Changes to a nanobody designed against apicomplexan GCN5

The target was the histone acetyltransferase GCN5 from Apicomplexa, in a segment that appears to be its bromodomain. The site spanned helices and their connecting loops, with a mix of aromatic, aliphatic and acidic side chains.

Target sequence: MHHHHHHSSGRENLYFQGHKEVQLKDQILGVLDYLEKQQSAWPFLKPVSLSEAPDYYDIIKEPTDILTMRRKARHGDYKTKEDFGIELKRMFDNCRLYNAPTTIYFKYANELQTLIWPKYEAI

Starting nanobody (VHH) sequence: DVQLVESGGGLVQAGGSLRLSCAASGFISESDRMYWGRQAPGKGREWVSGIILFNGITAYASSVKGRFTISRDNAKNTLYLQMNNLKPEDTALYYCVKREFSPDSLWRFGDSIIYWGQGTQVTVSS

Folding the sequences together gives this model.
């Protein structure tokens, strides 16, 4: 807090850089918050356990889920929105690779991706 | 109700081959998972190899990759495990598993029904 003097442009640049990083993080977390609240999101909320699907990690080599992406966002691991978008798309692609097209899980992946993609693009 | 009957086990020398079969007598959905497991004396169950029925993707435990091949004959409703270059550590009771999911169930938290075969013994002598 300073009431009578302006700081140099160097300090303003650091402020704007910090603000931009918080903005990206908050925007990503907002997308994940919206996605998590959908009724069809439950298969994607947490990592797949081996007791649920013993072959999952032998078939799916780059797993991810909403909890994992949220943790990465909080830690600042996504440097660009495109880094996040790759992983977000991969979550849905993994589901469609592992689950048959006739399953509710395949249908949920399609529904959620259609719903979320405009919000991702608006980041 | 599904019955799974394994066959093809036996005694074989190291370096030899065996082909296991699992005949299923009930309905198999494309959404089901089928796999081979094994249990060596004094050890827990180990997943060996699986196949995704709707797209044919196969997966293998690292200990058998390159030596074992899983396959399926849809017309005969039969799952196979071709085991080559067998080693004494492959000695185990081998069993076929079907994991059935209802369309509305949560497969991720135990909403599946698991059917086990009785198993077929494989013994590999050195």
């Amino acid at each position: 807090m300073h009431h009578h003097h302006h700081h140099s442009s160097g300090r303003e640049n650091l402020y704007f850089q910090g603000h931009k990083e918080v903005q990206l993080k908050d925007q990503i977390l907002g997308v994940l918050d919206y996605l998590e609240k959908q009724q069809s999101a439950w298969p994607f909320l947490k990592p797949v356990s081996l007791s649920e699907a013993p072959d999952y990690y032998d078939i799916i080599k780059e797993p991810t889920d909403i909890l994992t992406m949220r943790r990465k966002a909080r830690h600042g691991d996504y440097k660009t929105k495109e880094d996040f978008g790759i992983e977000l798309k991969r979550m849905f692609d993994n589901c469609r690779l592992y689950n048959a097209p006739t399953t509710i899980y395949f249908k949920y992946a399609n529904e959620l991706q259609t719903l979320i993609w405009p919000k991702y693009e608006a980041i | 109700d599904v019955q799974l009957v394994e066959s093809g086990g036996g005694l074989v020398q190291a370096g030899g081959s065996l082909r296991l079969s699992c005949a299923a007598s009930g309905f198999i959905s494309e959404s089901d998972r089928m796999y081979w497991g094994r249990q060596a004396p004094g050890k827990g169950r180990e997943w060996v190899s699986g196949i995704i029925l709707f797209n044919g993707i196969t997966a293998y435990a690292s200990s058998v990759k390159g030596r074992f091949t899983i396959s399926r004959d849809n017309a005969k409703n039969t799952l196979y495990l071709q085991m080559n270059n067998l080693k004494p550590e492959d000695t185990a009771l081998y069993y076929c598993v079907k994991r059935e999911f209802s369309p509305d169930s949560l497969w991720r938290f135990g909403d599946s029904i698991i059917y086990w075969g009785q198993g077929t013994q494989v013994t590999v002598s050195s």

All structures and binding outcomes here were computed, and none was measured in an assay. Numbering runs sequentially along each chain and follows no antibody scheme. Each trial was compared with the baseline, the best design up to that point.

Trial 1 made the change N55G in CDR2, where the binder's Asn55 donated a hydrogen bond to the backbone of target Leu97. The variant was predicted to bind far worse, and the starting design remained the baseline. No reliable placement on the target emerged. Glycine has no side chain to make that bond and also loosens a loop, either of which could explain the loss.

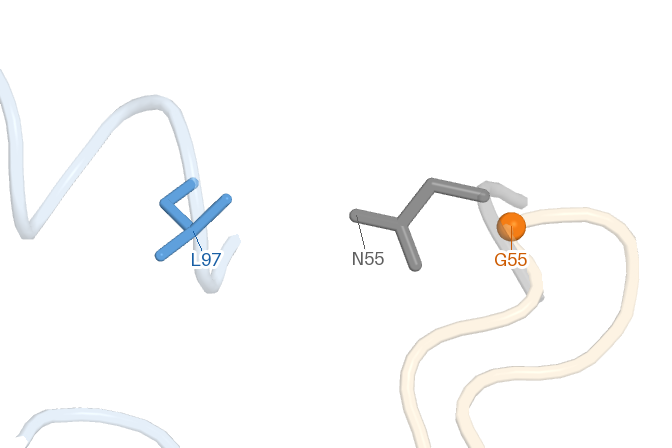
N55G laid onto the baseline pose near target Leu97, with the old side chain in gray, the new residue in orange and target residues in blue. In every panel, a dashed line is a polar contact in that particular model; some don't hold up in repeat predictions, and the text doesn't count them.

Trial 2 introduced S31A in CDR1, at a serine that only grazed target Ala100 and Thr103. Predicted binding was essentially unchanged, and the change was not kept. The alanine brushed the same residues and target Thr102, suggesting that the serine hydroxyl contributed little at this edge of the interface.

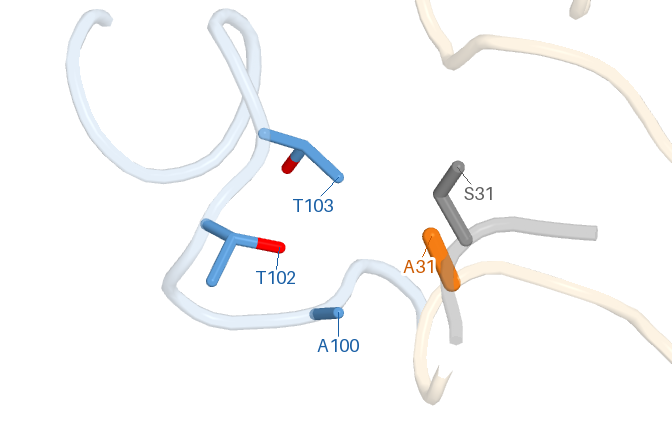
S31A beside target Ala100, Thr102 and Thr103.

Trial 3 combined A59G+L106Y. The binder's Ala59, in CDR2, rested against target Asp58 and Ile59, while Leu106 in CDR3 lightly touched target Trp42 and Tyr105. The pair was predicted to bind worse and was dropped. Its pose was too uncertain to read. Losing a packed methyl group or adding a bulky ring might have been responsible, but the effects could not be separated.

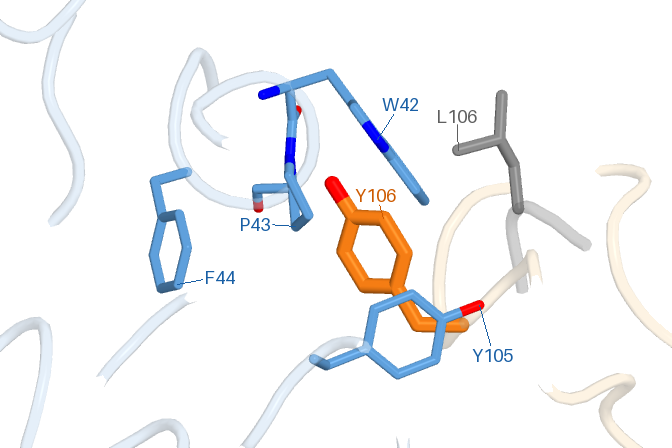
L106Y superimposed on the baseline pose, with target Trp42, Pro43, Phe44 and Tyr105.

Trial 4 placed aspartates in CDR2 with I52D+F54D. The binder's Ile52 had lain against target Ile59 and Tyr98, and its Phe54 had covered target Tyr98, Asn99, Ala100 and Pro101. Binding was predicted to be worse, so the baseline stood. The variant had no dependable pose. Burying carboxylates where nonpolar groups had been was probably costly, particularly near target Asp55, though neither change was tested alone.

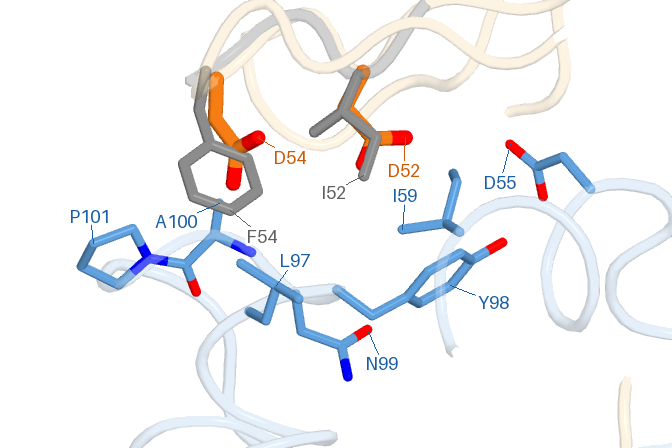
I52D+F54D laid onto the baseline pose, among target Asp55, Ile59 and Leu97 through Pro101.

Trial 5 exchanged aromatic rings for leucines with F54L+F109L. Phe54 in CDR2 lay along the target from Tyr98 to Pro101, and Phe109 in CDR3 leaned on target Glu52. This variant was predicted to bind worse and was set aside. It could not be placed with confidence. Hydrophobic character alone seemed insufficient at one or both positions, perhaps because leucine lacks the broad, flat face of a ring.

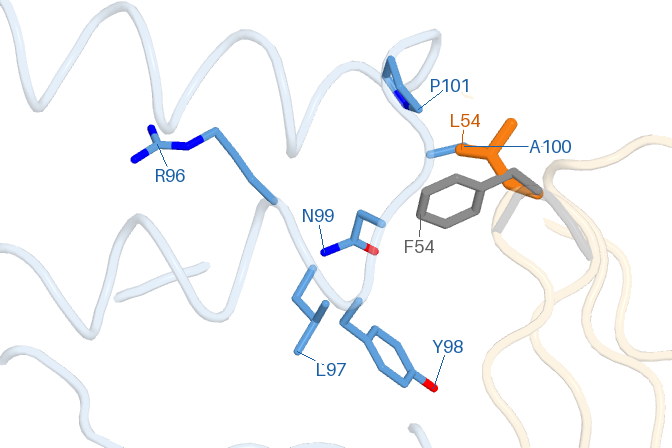
F54L overlaid on the baseline pose, with target Arg96 through Pro101.

Trial 6 tested N55P+I57V in CDR2. Both original residues met target Leu97, Asn55 by hydrogen bonding to its backbone and Ile57 by packing. The prediction was for far worse binding, and neither change was retained. No trustworthy pose was found. As with glycine, the loss of the Asn55 amide was a plausible cause, although proline's constrained backbone or valine's shorter reach could also have mattered.

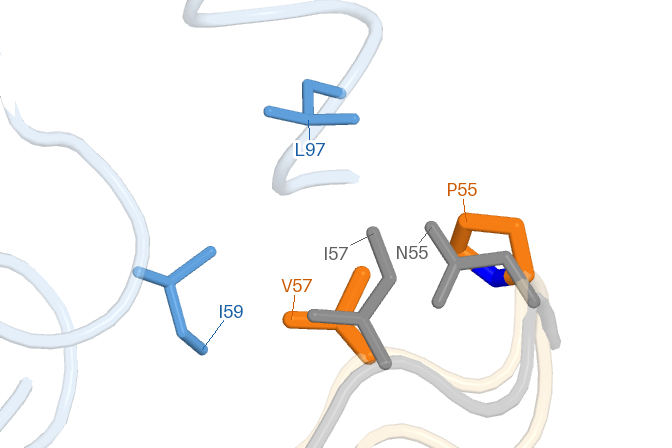
N55P+I57V laid onto the baseline pose, next to target Ile59 and Leu97.

Trial 7 made R33L in CDR1. The binder's Arg33 lay against target Tyr98 and hydrogen bonded to its backbone. With leucine there, the nanobody was predicted to bind worse, and arginine stayed. The variant's position on the target was unresolved. Leucine is shorter and has no side-chain donor, so it probably could not replace arginine's combination of reach and polar contact.

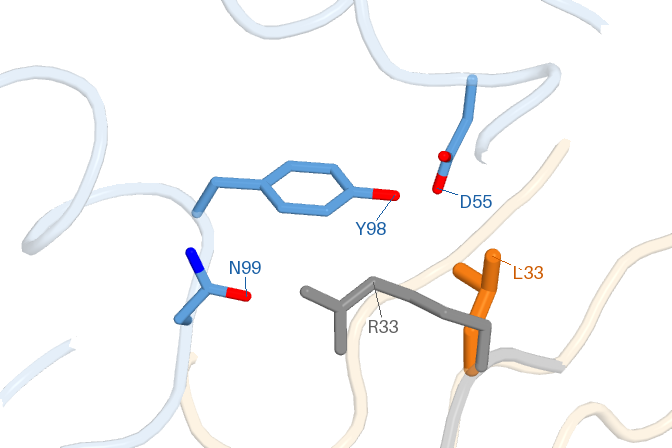
R33L superimposed on the baseline pose, with target Asp55, Tyr98 and Asn99.

Trial 8 introduced F101L in CDR3, at a phenylalanine with no consistent target contact. The variant was predicted to bind about as well as the baseline and was not adopted. The leucine did settle against target Tyr105, but that added contact apparently brought no net benefit.

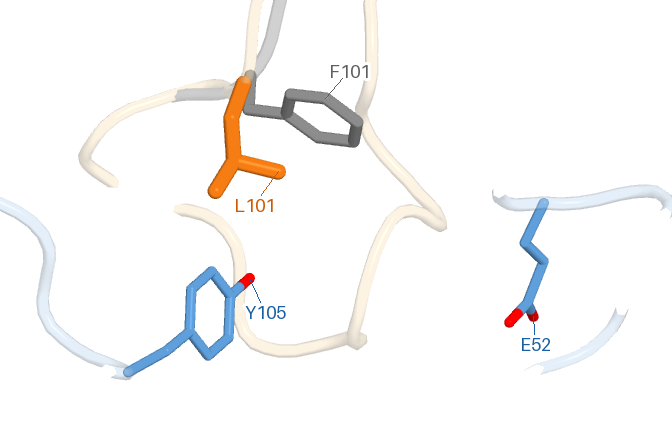
F101L with target Glu52 and Tyr105.

Trial 9 applied I52R to the CDR2 isoleucine that sat against target Ile59 and Tyr98. Predicted binding was worse, leaving the starting design in place. No clear pose emerged. A long, charged side chain likely suited this largely nonpolar patch poorly, even with target Asp55 nearby, a reading consistent with the earlier aspartate pair.

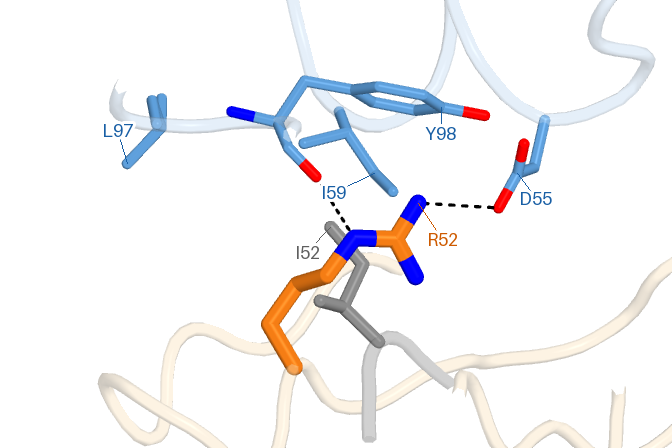
I52R among target Asp55, Ile59, Leu97 and Tyr98.

Trial 10 made I57L in CDR2, where the isoleucine touched target Leu97. This design was predicted to bind far better and became the baseline. Leu57 kept the same partner, and the differences appeared around it. The binder's Ala59 gained contact with target Asp55, while in the framework Tyr60 formed a hydrogen bond through its backbone to target Asp58 and Lys65 formed a salt bridge with that aspartate. Framework Trp47 lost its contact with target Asp58. Moving the side-chain branch one carbon outward may have let this face of the nanobody seat more snugly.

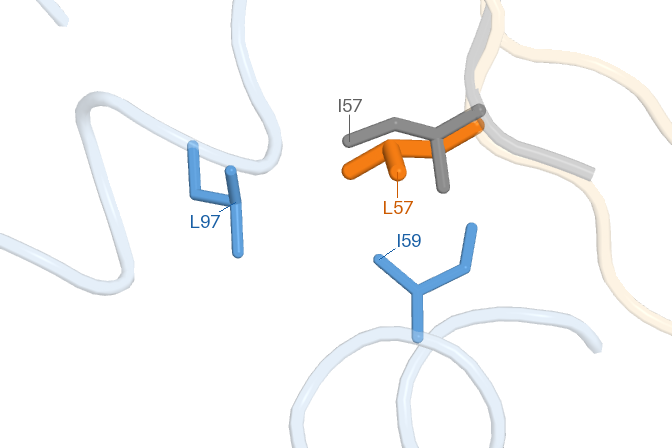
I57L beside target Ile59 and Leu97.

Trial 11 added a hydroxyl in CDR3 with F109Y. In the new baseline, Phe109 only skimmed target Glu52 and Tyr105. The variant was predicted to bind far worse and was discarded. Tyr109 pressed against target Trp42 and Glu52, and the binder's Trp107 gained contact with target Tyr105, but its Arg99 lost a hydrogen bond to the backbone of target Glu52. These contacts did not readily explain so large a drop. One possibility was the cost of partly burying the hydroxyl.

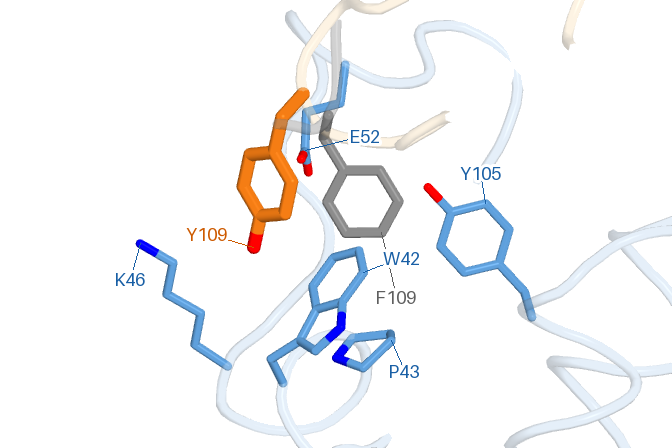
F109Y with target Trp42, Pro43, Lys46, Glu52 and Tyr105.

Trial 12 tested L57R, replacing the CDR2 leucine that rested on target Leu97. Far worse binding was predicted, so Leu57 was kept. The complex could not be modelled reliably. The likely difficulty was a large, charged group facing the aliphatic surface of target Leu97 and nearby Ile59.

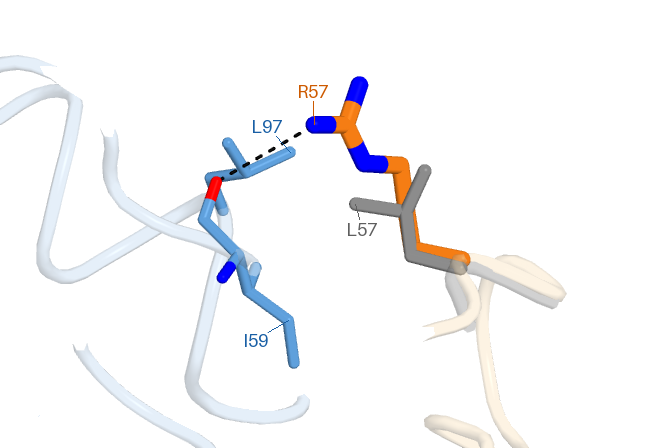
L57R near target Ile59 and Leu97.

Trial 13 introduced L106E in CDR3, where the baseline's leucine made no lasting contact with the target. Predicted binding stayed about level, and the change was not carried forward. The glutamate found no steady partner either, which probably explained why its charge was tolerated. Elsewhere, the binder's Arg33 gained a hydrogen bond to target Tyr98, and its Arg99 lost the bond to the backbone of target Glu52.

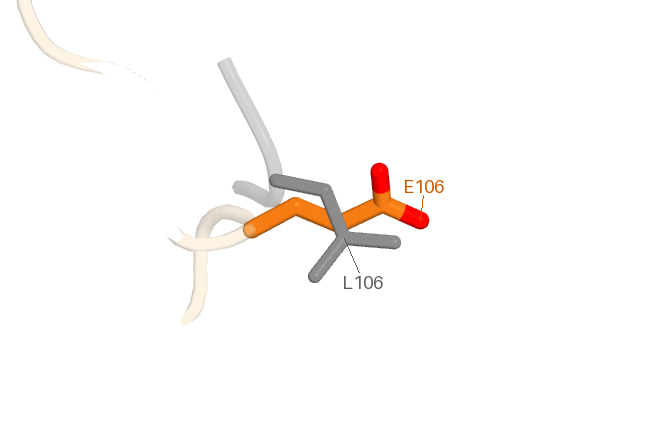
L106E with the old binder laid onto the new pose and no target residue near enough to draw.

Trial 14 combined S31A+R108T. Ser31 in CDR1 grazed target Ala100, Thr102 and Thr103. Arg108 in CDR3 had met target Pro43, Lys46 and Val48 in the starting design, but had no stable partner in the baseline. The pair was predicted to bind better, and both changes entered the baseline. Ala31 kept the same light contacts, Thr108 lay against target Glu52, and the pose shifted. The binder's Phe101 now reached target Thr103 and Tyr105, and its Leu106 reached target Pro43, while its Arg99 lost the hydrogen bond to the backbone of target Glu52. A smaller residue at position 108 may have let CDR3 settle differently. S31A had been neutral on the earlier baseline, but R108T was never tested alone, so the gain could be assigned only to the pair.

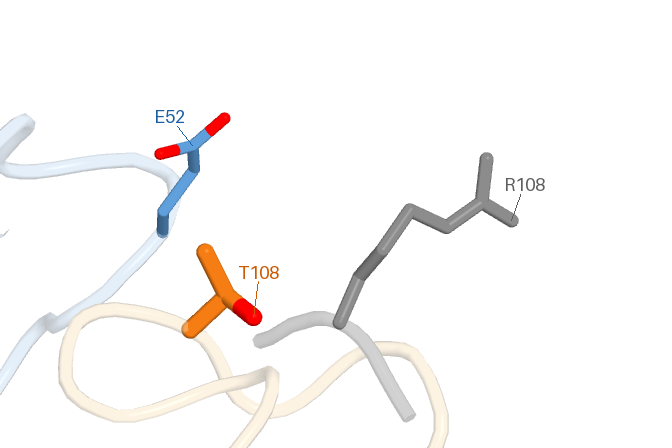
R108T beside target Glu52, with the old binder laid onto the new pose.

Trial 15 made I52L at the CDR2 position that contacted target Ile59 and Tyr98. The leucine version was predicted to bind better and was kept. Leu52 had the same partners, and the binder's Arg33 lost a salt bridge with target Asp55. The contacts alone did not account for the gain. Leucine may have matched the patch's shape more closely while preserving the nonpolar character that aspartate and arginine lacked.

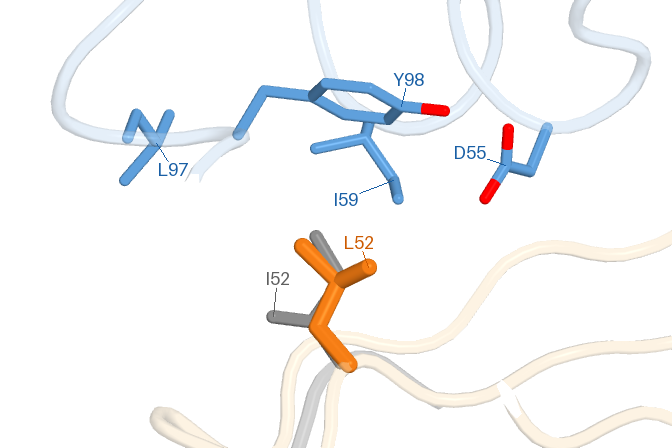
I52L among target Asp55, Ile59, Leu97 and Tyr98.

The best design overall carried S31A+I52L+I57L+R108T. It was predicted to bind far better than the starting nanobody, and its interface was modelled with confidence.

Final sequence: DVQLVESGGGLVQAGGSLRLSCAASGFISEADRMYWGRQAPGKGREWVSGILLFNGLTAYASSVKGRFTISRDNAKNTLYLQMNNLKPEDTALYYCVKREFSPDSLWTFGDSIIYWGQGTQVTVSS

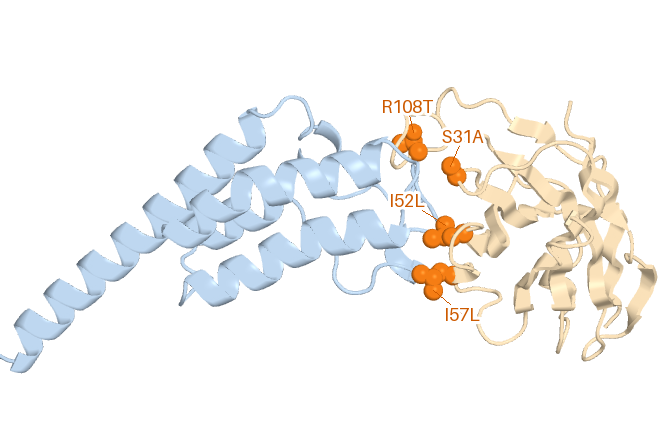
The whole final complex, with the target in pale blue, the binder in pale orange and side chains that differ from the start as orange spheres.

The predictions favored a binder whose CDR2 presented nonpolar side chains to target Ile59, Leu97 and Tyr98, with leucine preferred over isoleucine at binder position 52 and especially at 57. They favored keeping Asn55 and Arg33, which hydrogen bonded to the target backbone at Leu97 and Tyr98, respectively. The binder's aromatic Phe54 and small Ala59 also seemed worth keeping, though that evidence came only from paired changes. In the framework, Trp47 covered target Pro54 and Asp55, while the Tyr60 backbone and positively charged Lys65 engaged target Asp58.

In the favored pose, CDR3 met target Tyr105 with backbone hydrogen bonds and the nonpolar side chains of Phe101 and Leu106. The binder's Trp107, never varied, lay among target Pro43, Val48, Tyr56 and Tyr98, while compact Thr108 and the backbone of Phe109 met target Glu52. The predictions argued against arginine at binder positions 52 and 57, and probably against charge anywhere on that nonpolar face. They also disfavored removing the side-chain hydrogen bond donors at binder positions 33 and 55, or adding a hydroxyl to Phe109.